Side-chain swaps in a minibinder against a universal stress protein

A lone tyrosine near the N-terminus marks one side of the binding site on this universal stress protein. The rest of the site comprises a largely hydrophobic C-terminal strand and the helices and loops beside it. The binder is a 73-residue miniprotein. Every structure here is a prediction, and every statement about binding is drawn from those predictions, with no measurement behind it.

Target sequence: MSYQNILVPVDDSPISYAAVQHALSLAKLSGAKVTVLSVVVVDPFVGVDFYQLAPAVTDYFMQAEAHAKTQLQDIAQSFVRDGIQVETKIHHGSASEGIIFVADEVGADLIVMGSHGRTGVKRLLLGSVARAVLTESHIPVLIVKQ

Starting binder: MSRKDRIADTLLAAAKVNGSDFVILKIPEDIGEDGKPYKSYIFILNKKTGKLYLYEDGEFKPVNSREELLALI

This is the structural model for those sequences.
């Protein structure tokens, strides 16, 4: 196994944890390091001046970032316990563009992610983020779906 | 380890992990260090049945062994 850096984008969905388990398995076999990424989505607020004048918007980003930090710390423990080199990253922006940007930034050679939309929908559909990453990625992408 | 072996090992490792029903592996188009093009591949693993497919030309082509997989890519 010759992966060197696996990027694992996560959100609150249960399928994200299955993606983490896939990445852990691959890292144990290959000795790859893992980067776990949370994208705090800001698309509704980009380019609006009220962002600086709206304390509720500021509180939203502070709470979202704090939640992401806690989630990433919890996820990172699984890798640390198994002796896998892991780092965590938070990126603010569009989910699919952020995934591709961070993959390039950290030199990832595999993306492992969930399909989105697991709960309450037919399982053959891919979420818009997964479809965009599959289209735009220049490295292999492993999609985990329920 | 070759590129082909890495793909096969990735799919094999994915078959052993619990918590999902399907795994999709897309290998994007690329140009190798030798300047030769590699086409894209889409593999679909149905974990409920254990069956692997290559999606190509609008069809799901079954892949029944490691040897068969390595011959396709």
């Amino acid at each position: 196994m010759s992966y060197q850096n696996i990027l694992v984008p996560v959100d609150d969905s249960p399928i994200s944890y299955a993606a983490v388990q896939h990445a852990l398995s691959l890292a144990k076999l290959s000795g790859a390091k893992v980067t776990v990424l949370s994208v705090v989505v800001v698309d509704p607020f980009v380019g609006v001046d009220f962002y600086q004048l709206a304390p509720a918007v500021t509180d939203y980003f502070m709470q979202a970032e704090a939640h992401a930090k806690t989630q990433l710390q919890d996820i990172a423990q699984s890798f640390v316990r198994d002796g896998i080199q892991v780092e965590t990253k938070i990126h603010h922006g569009s989910a699919s563009e952020g995934i591709i940007f961070v993959a390039d930034e950290v030199g990832a050679d595999l993306i492992v992610m969930g399909s989105h939309g697991r709960t309450g929908v037919k399982r053959l559909l891919l979420g818009s983020v997964a479809r965009a990453v599959l289209t735009e990625s220049h490295i292999p992408v492993l999609i985990v779906k329920q | 380890m070759s590129r082909k072996d890495r793909i096969a090992d990735t799919l094999l490792a994915a078959a052993k992990v619990n918590g999902s029903d399907f795994v999709i592996l897309k290998i994007p188009e690329d140009i190798g260090e030798d300047g030769k093009p590699y086409k894209s591949y889409i593999f679909i693993l149905n974990k409920k049945t254990g069956k692997l497919y290559l999606y190509e030309d609008g069809e799901f082509k079954p892949v029944n062994s490691r040897e068969e997989l390595l011959a396709l890519i």

In the starting model, the binder's first strand pairs with the target's C-terminal strand through backbone hydrogen bonds to target Val141, Ile143 and Lys145. The binder's first helix lies against target Met1, Tyr3 and Leu26, and the loop that follows it meets target Gln21, His22 and Gln146. Swaps always refer to binder residues. Each trial is compared with the parent sequence, the best design up to that point, which is initially the starting binder.

Trial 1, Arg6→Glu/Val23→Gln, is predicted to be very harmful. In the parent sequence, binder Arg6 on the helix rests against target Tyr3, and binder Val23 on the strand against target Leu142. The variant has no reliable placement. A reversed charge and a polar amide beside a leucine are both plausible causes.

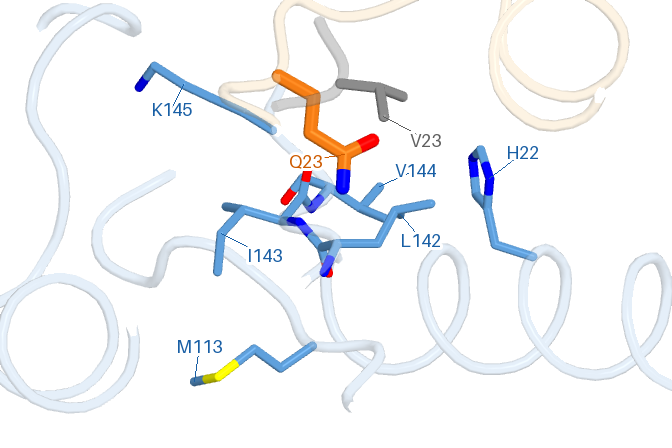
Val23→Gln overlaid on the parent pose near target His22 and Leu142, with the old side chain gray, the new one orange and target residues blue. Throughout, dashed lines are the polar contacts of just the one model drawn; a bond that most other predictions lack is treated as absent in the text.

Trial 2 makes Arg6→His/Ala13→Phe/Phe22→Trp/Lys26→Tyr, and computed binding goes down sharply. The new rings all find partners: binder His6 meets target Met1, Ser2 and Tyr3, Phe13 meets target Leu26 and Leu29, and Trp22 meets target Lys145. Binder Tyr26 lies against target Leu134 and Val141 but lacks the lysine's hydrogen bond to the Leu134 backbone, and binder Ile24 leaves target Leu126. These losses may outweigh the added packing.

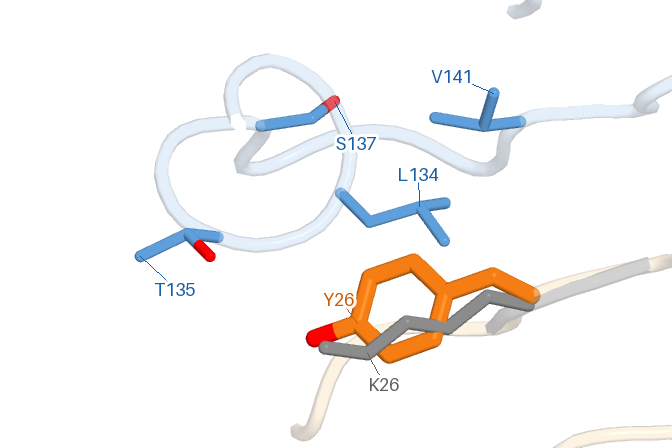
Lys26→Tyr beside target Leu134, Thr135 and Val141.

In trial 3, Val17→Leu/Gly19→Pro/Phe22→Leu/Lys26→Glu has a strongly negative predicted effect. The binder adopts another pose, in which none of the swapped residues holds a stable contact. Binder position 17 loses target Gln21 and His22, position 19 loses target Gln146, and positions 22 and 26 lose their strand pairing. Proline restricts a loop and glutamate cannot donate lysine's hydrogen bond, so either could contribute.

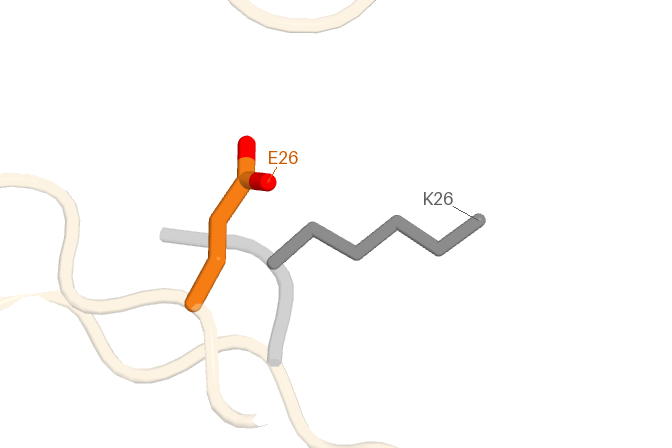
Lys26→Glu with the old binder overlaid on the new pose, where no target residue is near enough to draw.

Trial 4, Val23→Met/Lys26→Asn, also sends computed binding far down. Binder Met23 extends beyond target Leu142 to His22 and Val144, and binder Ala13 settles against target Leu26. Binder Asn26 keeps the strand pairing and still touches target Leu134, but makes no hydrogen bond to that residue's backbone. The shorter side chain probably cannot reach it.

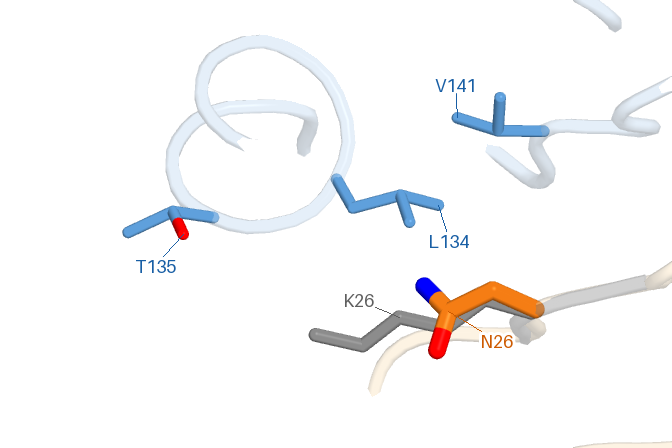
Lys26→Asn with target Leu134, Thr135 and Val141.

Trial 5 combines Asp9→Leu/Ala13→Thr/Ser20→Asp/Asp21→Leu and is predicted to do substantial harm. In the parent sequence, binder Asp9 touches target Met1, Ala13 only grazes the target helix, Ser20 hydrogen-bonds to target His22, and Asp21 pairs with target Lys145. The variant's position is too uncertain to show which change matters.

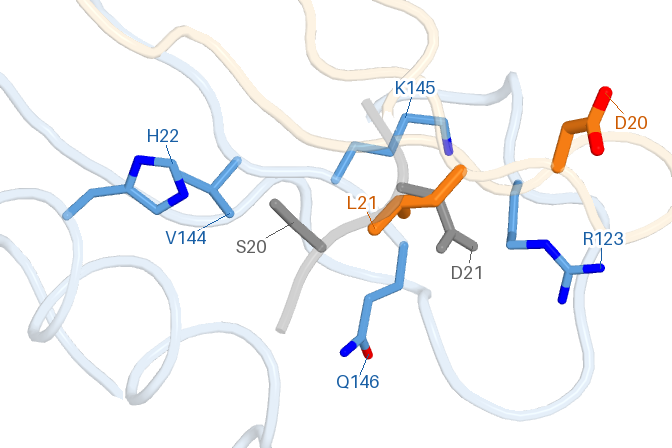
Asp21→Leu and Ser20→Asp overlaid on the parent pose near target His22, Lys145 and Gln146.

For trial 6, Ser20→Tyr/Asp21→Gln/Phe22→Ile/Ile24→Leu, the predicted effect is again strongly negative, with no dependable pose. Binder residues 21, 22 and 24 normally pair with target Lys145 and Ile143, and Ile24 also touches target Leu126. Leucine favors strands less than isoleucine does, and tyrosine may crowd the loop, but neither explanation is tested alone.

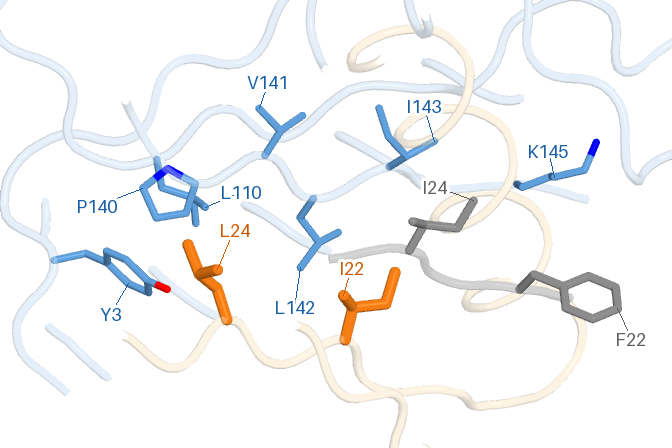
Ile24→Leu and Phe22→Ile overlaid on the parent pose along target Val141, Ile143 and Lys145.

Trial 7, Arg6→Tyr/Lys26→Val, is predicted to be harmful, though less so than the preceding trials. Binder Tyr6 spreads over target Met1, Ser2 and Tyr3 and hydrogen-bonds to the Ser2 backbone. Binder Val26 preserves the strand pairing and the packing on target Leu134, but has no side-chain donor for the Leu134 backbone. Binder Ile24 also loses target Leu126. The cost seems more likely to arise on the strand than on the helix.

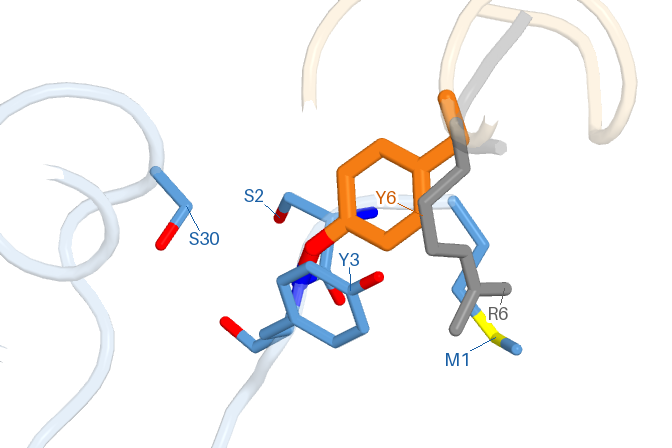
Arg6→Tyr against target Met1, Ser2 and Tyr3.

With Ala14→Val/Gly19→Leu/Ile24→Val/Pro28→Phe in trial 8, computed binding goes down steeply and the binder cannot be placed with confidence. In the parent sequence, binder Ala14 brushes target His22, Gly19 bonds through its backbone to target Gln146, and Pro28 nestles against target His138, Ile139 and Pro140. Extra bulk at these positions may fit poorly, while valine at binder position 24 has less reach toward target Leu126.

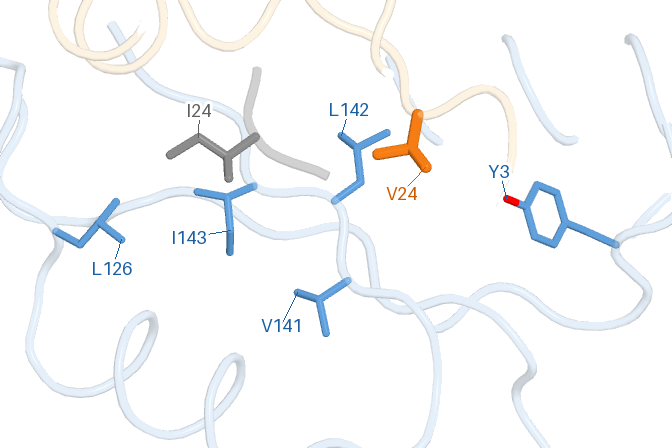
Ile24→Val overlaid on the parent pose near target Leu126 and Ile143.

Trial 9, Ala13→Asp/Val23→Trp, is predicted to be very harmful. No trustworthy pose emerges, so only the old contacts offer clues. Aspartate at binder position 13 would put a charge near target Leu26 and Leu29, and tryptophan would demand far more room beside target Leu142 than binder Val23 occupies.

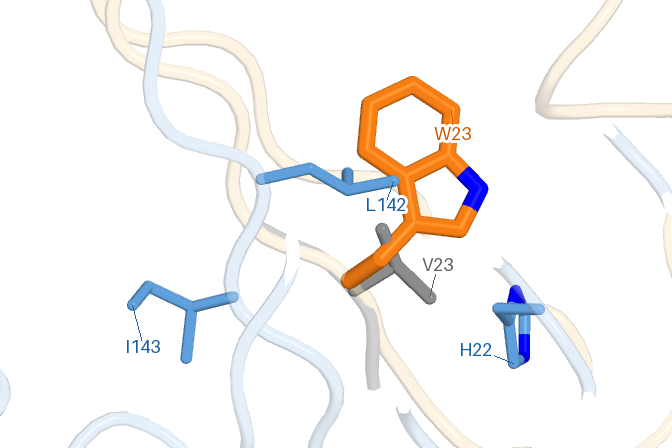
Val23→Trp near target His22, Leu142 and Ile143.

Trial 10 introduces Ala14→Arg/Asp21→Glu/Ile24→Val/Lys26→Ala, with a large negative predicted effect. The placement is again uncertain. Binder Arg14 adds a long charged chain near target His22, and Glu21 lengthens a residue beside target Gln146. Trimming binder positions 24 and 26 would remove material that meets target Leu126 and Leu134, along with the lysine's donor group.

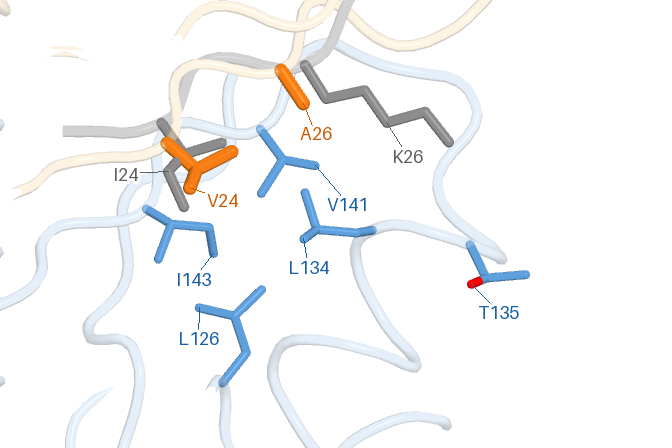
Ile24→Val and Lys26→Ala overlaid on the parent pose near target Leu126, Leu134 and Ile143.

In trial 11, Arg6→Lys/Ser20→Thr/Lys26→Leu/Pro28→Ile, computed binding goes far down and no convincing pose remains. The first two swaps, facing target Tyr3 and His22, are chemically mild. The others remove the amine that bonds to target Leu134 and the rigid ring beside target Pro140, which makes them the likelier causes.

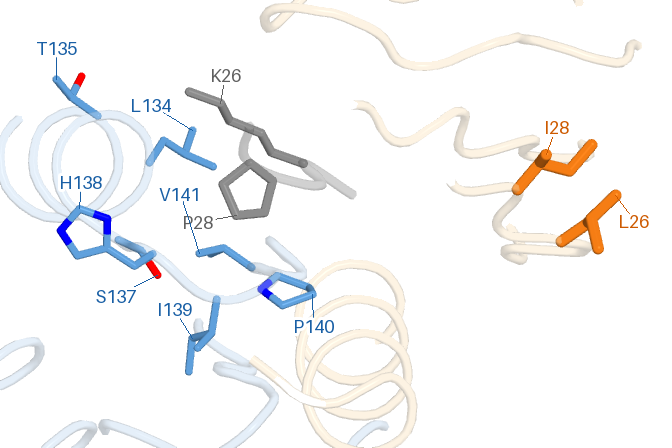
Lys26→Leu and Pro28→Ile overlaid on the parent pose near target Leu134, His138 and Pro140.

Trial 12, Met1→Ser/Thr10→Ser/Ser20→Asn/Ile24→Met, is likewise predicted to be very harmful and yields no reliable complex. In the parent sequence, binder Met1 touches target Met1, and binder Thr10 bonds to target Tyr3 while touching Leu26. Serines offer less nonpolar surface at both places. The swaps facing target His22 and Leu126 prevent a firmer attribution.

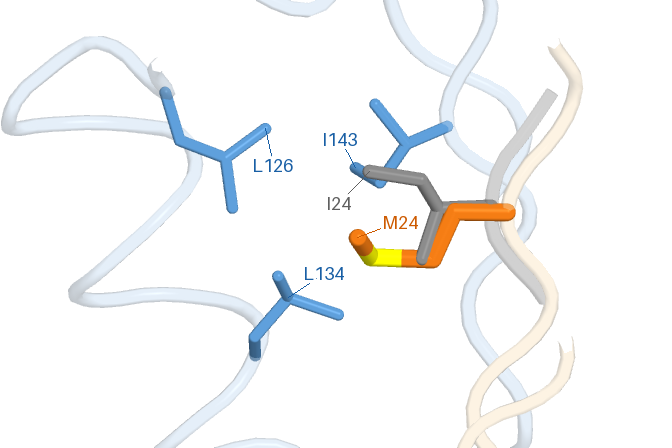
Ile24→Met with target Leu126, Leu134 and Ile143.

For Ala14→Leu/Ser20→Glu/Ile24→Met/Leu25→Gly in trial 13, the predicted effect is strongly negative, and the binder's location is unresolved. Binder positions 14 and 20 both grow near target His22. Glycine removes the side chain that rests on target Leu142 and, next to a flexible methionine, may loosen the pairing strand.

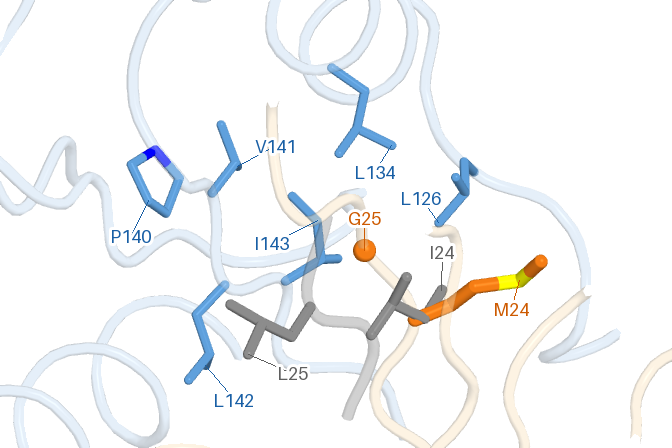
Ile24→Met and Leu25→Gly overlaid on the parent pose near target Leu126, Leu142 and Ile143.

Trial 14, Arg6→Met/Ser20→Ala, is predicted to be helpful. Binder Met6 covers target Met1 and Ser2 as well as Tyr3, a patch that plausibly suits a flexible, uncharged chain. Histidine and tyrosine reach the same residues in earlier trials, but there Lys26 is also replaced. Binder Ala20 gives up the serine's hydrogen bond to target His22, and binder Lys47 forms one instead. The two swaps share the credit, and both enter the parent sequence.

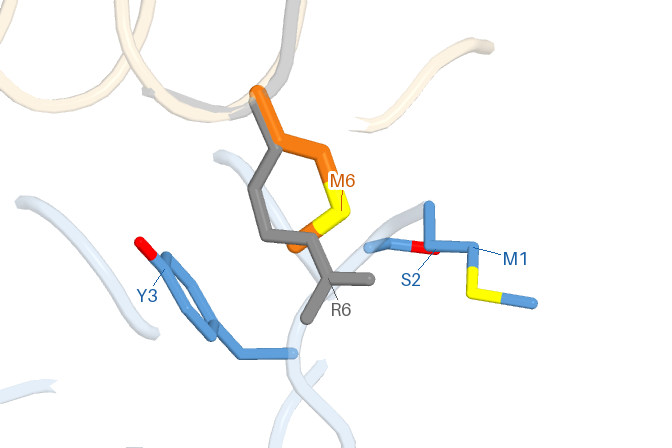
Arg6→Met against target Met1, Ser2 and Tyr3.

Trial 15 makes Leu12→Glu/Gly19→Asn/Ile27→Trp/Phe60→Tyr, and computed binding goes up. Where glycine now only skims the target, binder Asn19 touches target Ala18 and hydrogen-bonds to its backbone and to His22, as an amide is well equipped to do. Binder Trp27 keeps target Pro140 and adds Tyr3. Binder position 12 has no lasting contact before or after, and Tyr60 largely withdraws from target Leu124, which binder Ile24 and Ile44 take up. Binder Ile24 also packs against target Ile143 and leaves Leu126, Thr10 leaves target Leu26, and Lys47 releases target His22. Asn19 and Trp27 are plausible sources of the gain, though neither is isolated. All four swaps join the parent sequence.

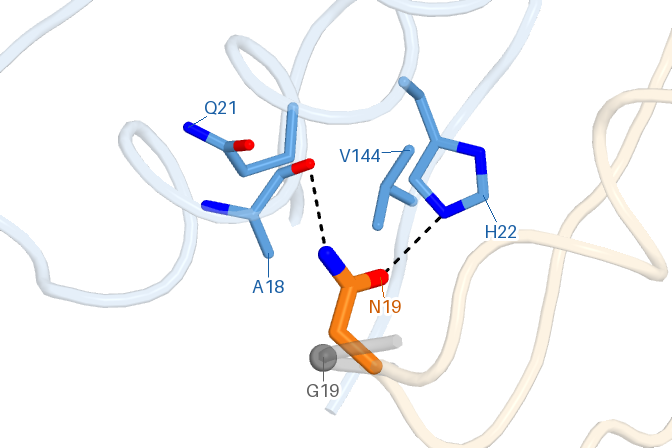
Gly19→Asn beside target Ala18, Gln21 and His22.

Trial 16, Val17→Ala/Asn19→Leu/Ile24→Arg/Lys26→Phe, has a large negative predicted effect. Binder Ala17 loses target Gln21, and Leu19 trades the asparagine's hydrogen bonds for packing on target Gln21 and a backbone bond to Gln146. Binder Arg24 stays paired but no longer packs on target Leu124 or Ile143. Binder Phe26 lies among target Leu126, Leu134 and Ile143 without the lysine's hydrogen bond. New packing by the binder helix apparently cannot offset these losses and a looser hold on the target's N-terminus.

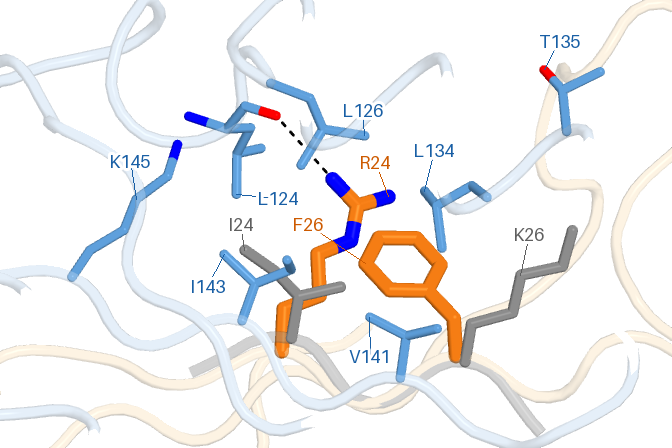
Lys26→Phe and Ile24→Arg among target Leu124, Leu126, Leu134 and Ile143.

In trial 17, Met6→Leu/Val23→Tyr, computed binding goes down markedly. Binder Leu6 retains target Met1 and Tyr3 but loses Ser2. Binder Tyr23 keeps target Leu142, adds Val144 and hydrogen-bonds to His22. Meanwhile binder Asn19 loses its own bond to target His22, and Val17 loses target Gln21, suggesting that the large ring disturbs the neighboring loop.

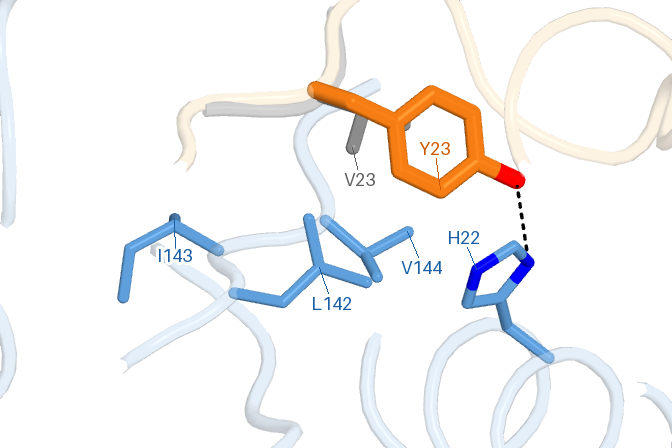
Val23→Tyr with target His22, Leu142 and Val144.

Trial 18, Ala14→Asn/Phe22→Tyr/Ile24→Glu/Tyr60→Phe, is predicted to be very harmful. Binder Asn14 bonds to target His22, Tyr22 bonds to target Arg123, and Glu24 forms a salt bridge with target Lys145. However, binder positions 22 and 24 stop packing on target Leu124, and Phe60 does not replace them. Binder Met1 and Met6 also lose contacts with the target's N-terminus. The polar gains seem a poor exchange for the nonpolar packing.

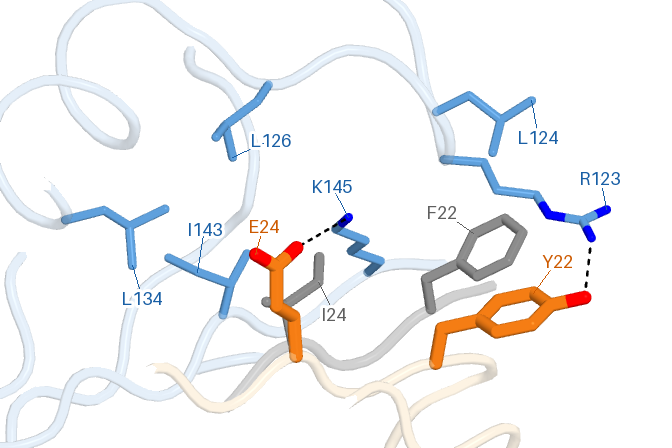
Ile24→Glu and Phe22→Tyr near target Arg123, Leu124 and Lys145.

The best design overall is that of trial 15, which carries Arg6→Met/Leu12→Glu/Gly19→Asn/Ser20→Ala/Ile27→Trp/Phe60→Tyr. Its interface is modelled with confidence, and its predicted binding is far better than that of the starting binder.

Final binder: MSRKDMIADTLEAAAKVNNADFVILKWPEDIGEDGKPYKSYIFILNKKTGKLYLYEDGEYKPVNSREELLALI

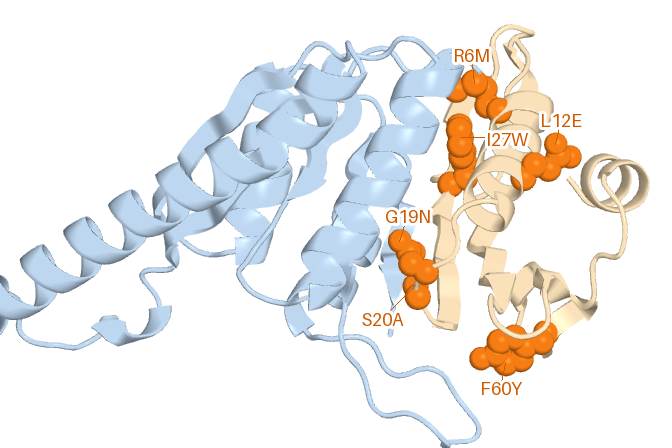
The final complex, with the target pale blue, the binder pale orange and side chains that differ from the start as orange spheres.

For this target, the predictions favor a binder strand that pairs with target Val141, Ile143 and Lys145 and presents nonpolar side chains on both faces. Binder Val23 and Leu25 meet target Leu142, while Phe22 and Ile24, supported by Ile44, cover target Leu124. At the strand's end, binder Lys26 supplies a long hydrogen-bond donor to the target Leu134 backbone, and Pro28 fits the adjoining target loop. Around target Tyr3, the favored binder residues are a flexible Met6, a hydrogen-bonding Thr10 and an aromatic Trp27. Near target His22, they are a nonpolar Val17, an amide at position 19 and a small Ala20.

The predictions argue against replacing binder Lys26, enlarging Val23 or substituting Ile24, especially with a charged residue. Every variant that does so fares worse, although always with other swaps present, so these are patterns and not isolated effects. Extra contacts are not favored when they come at the cost of the lysine's hydrogen bond or the nonpolar packing along the strand.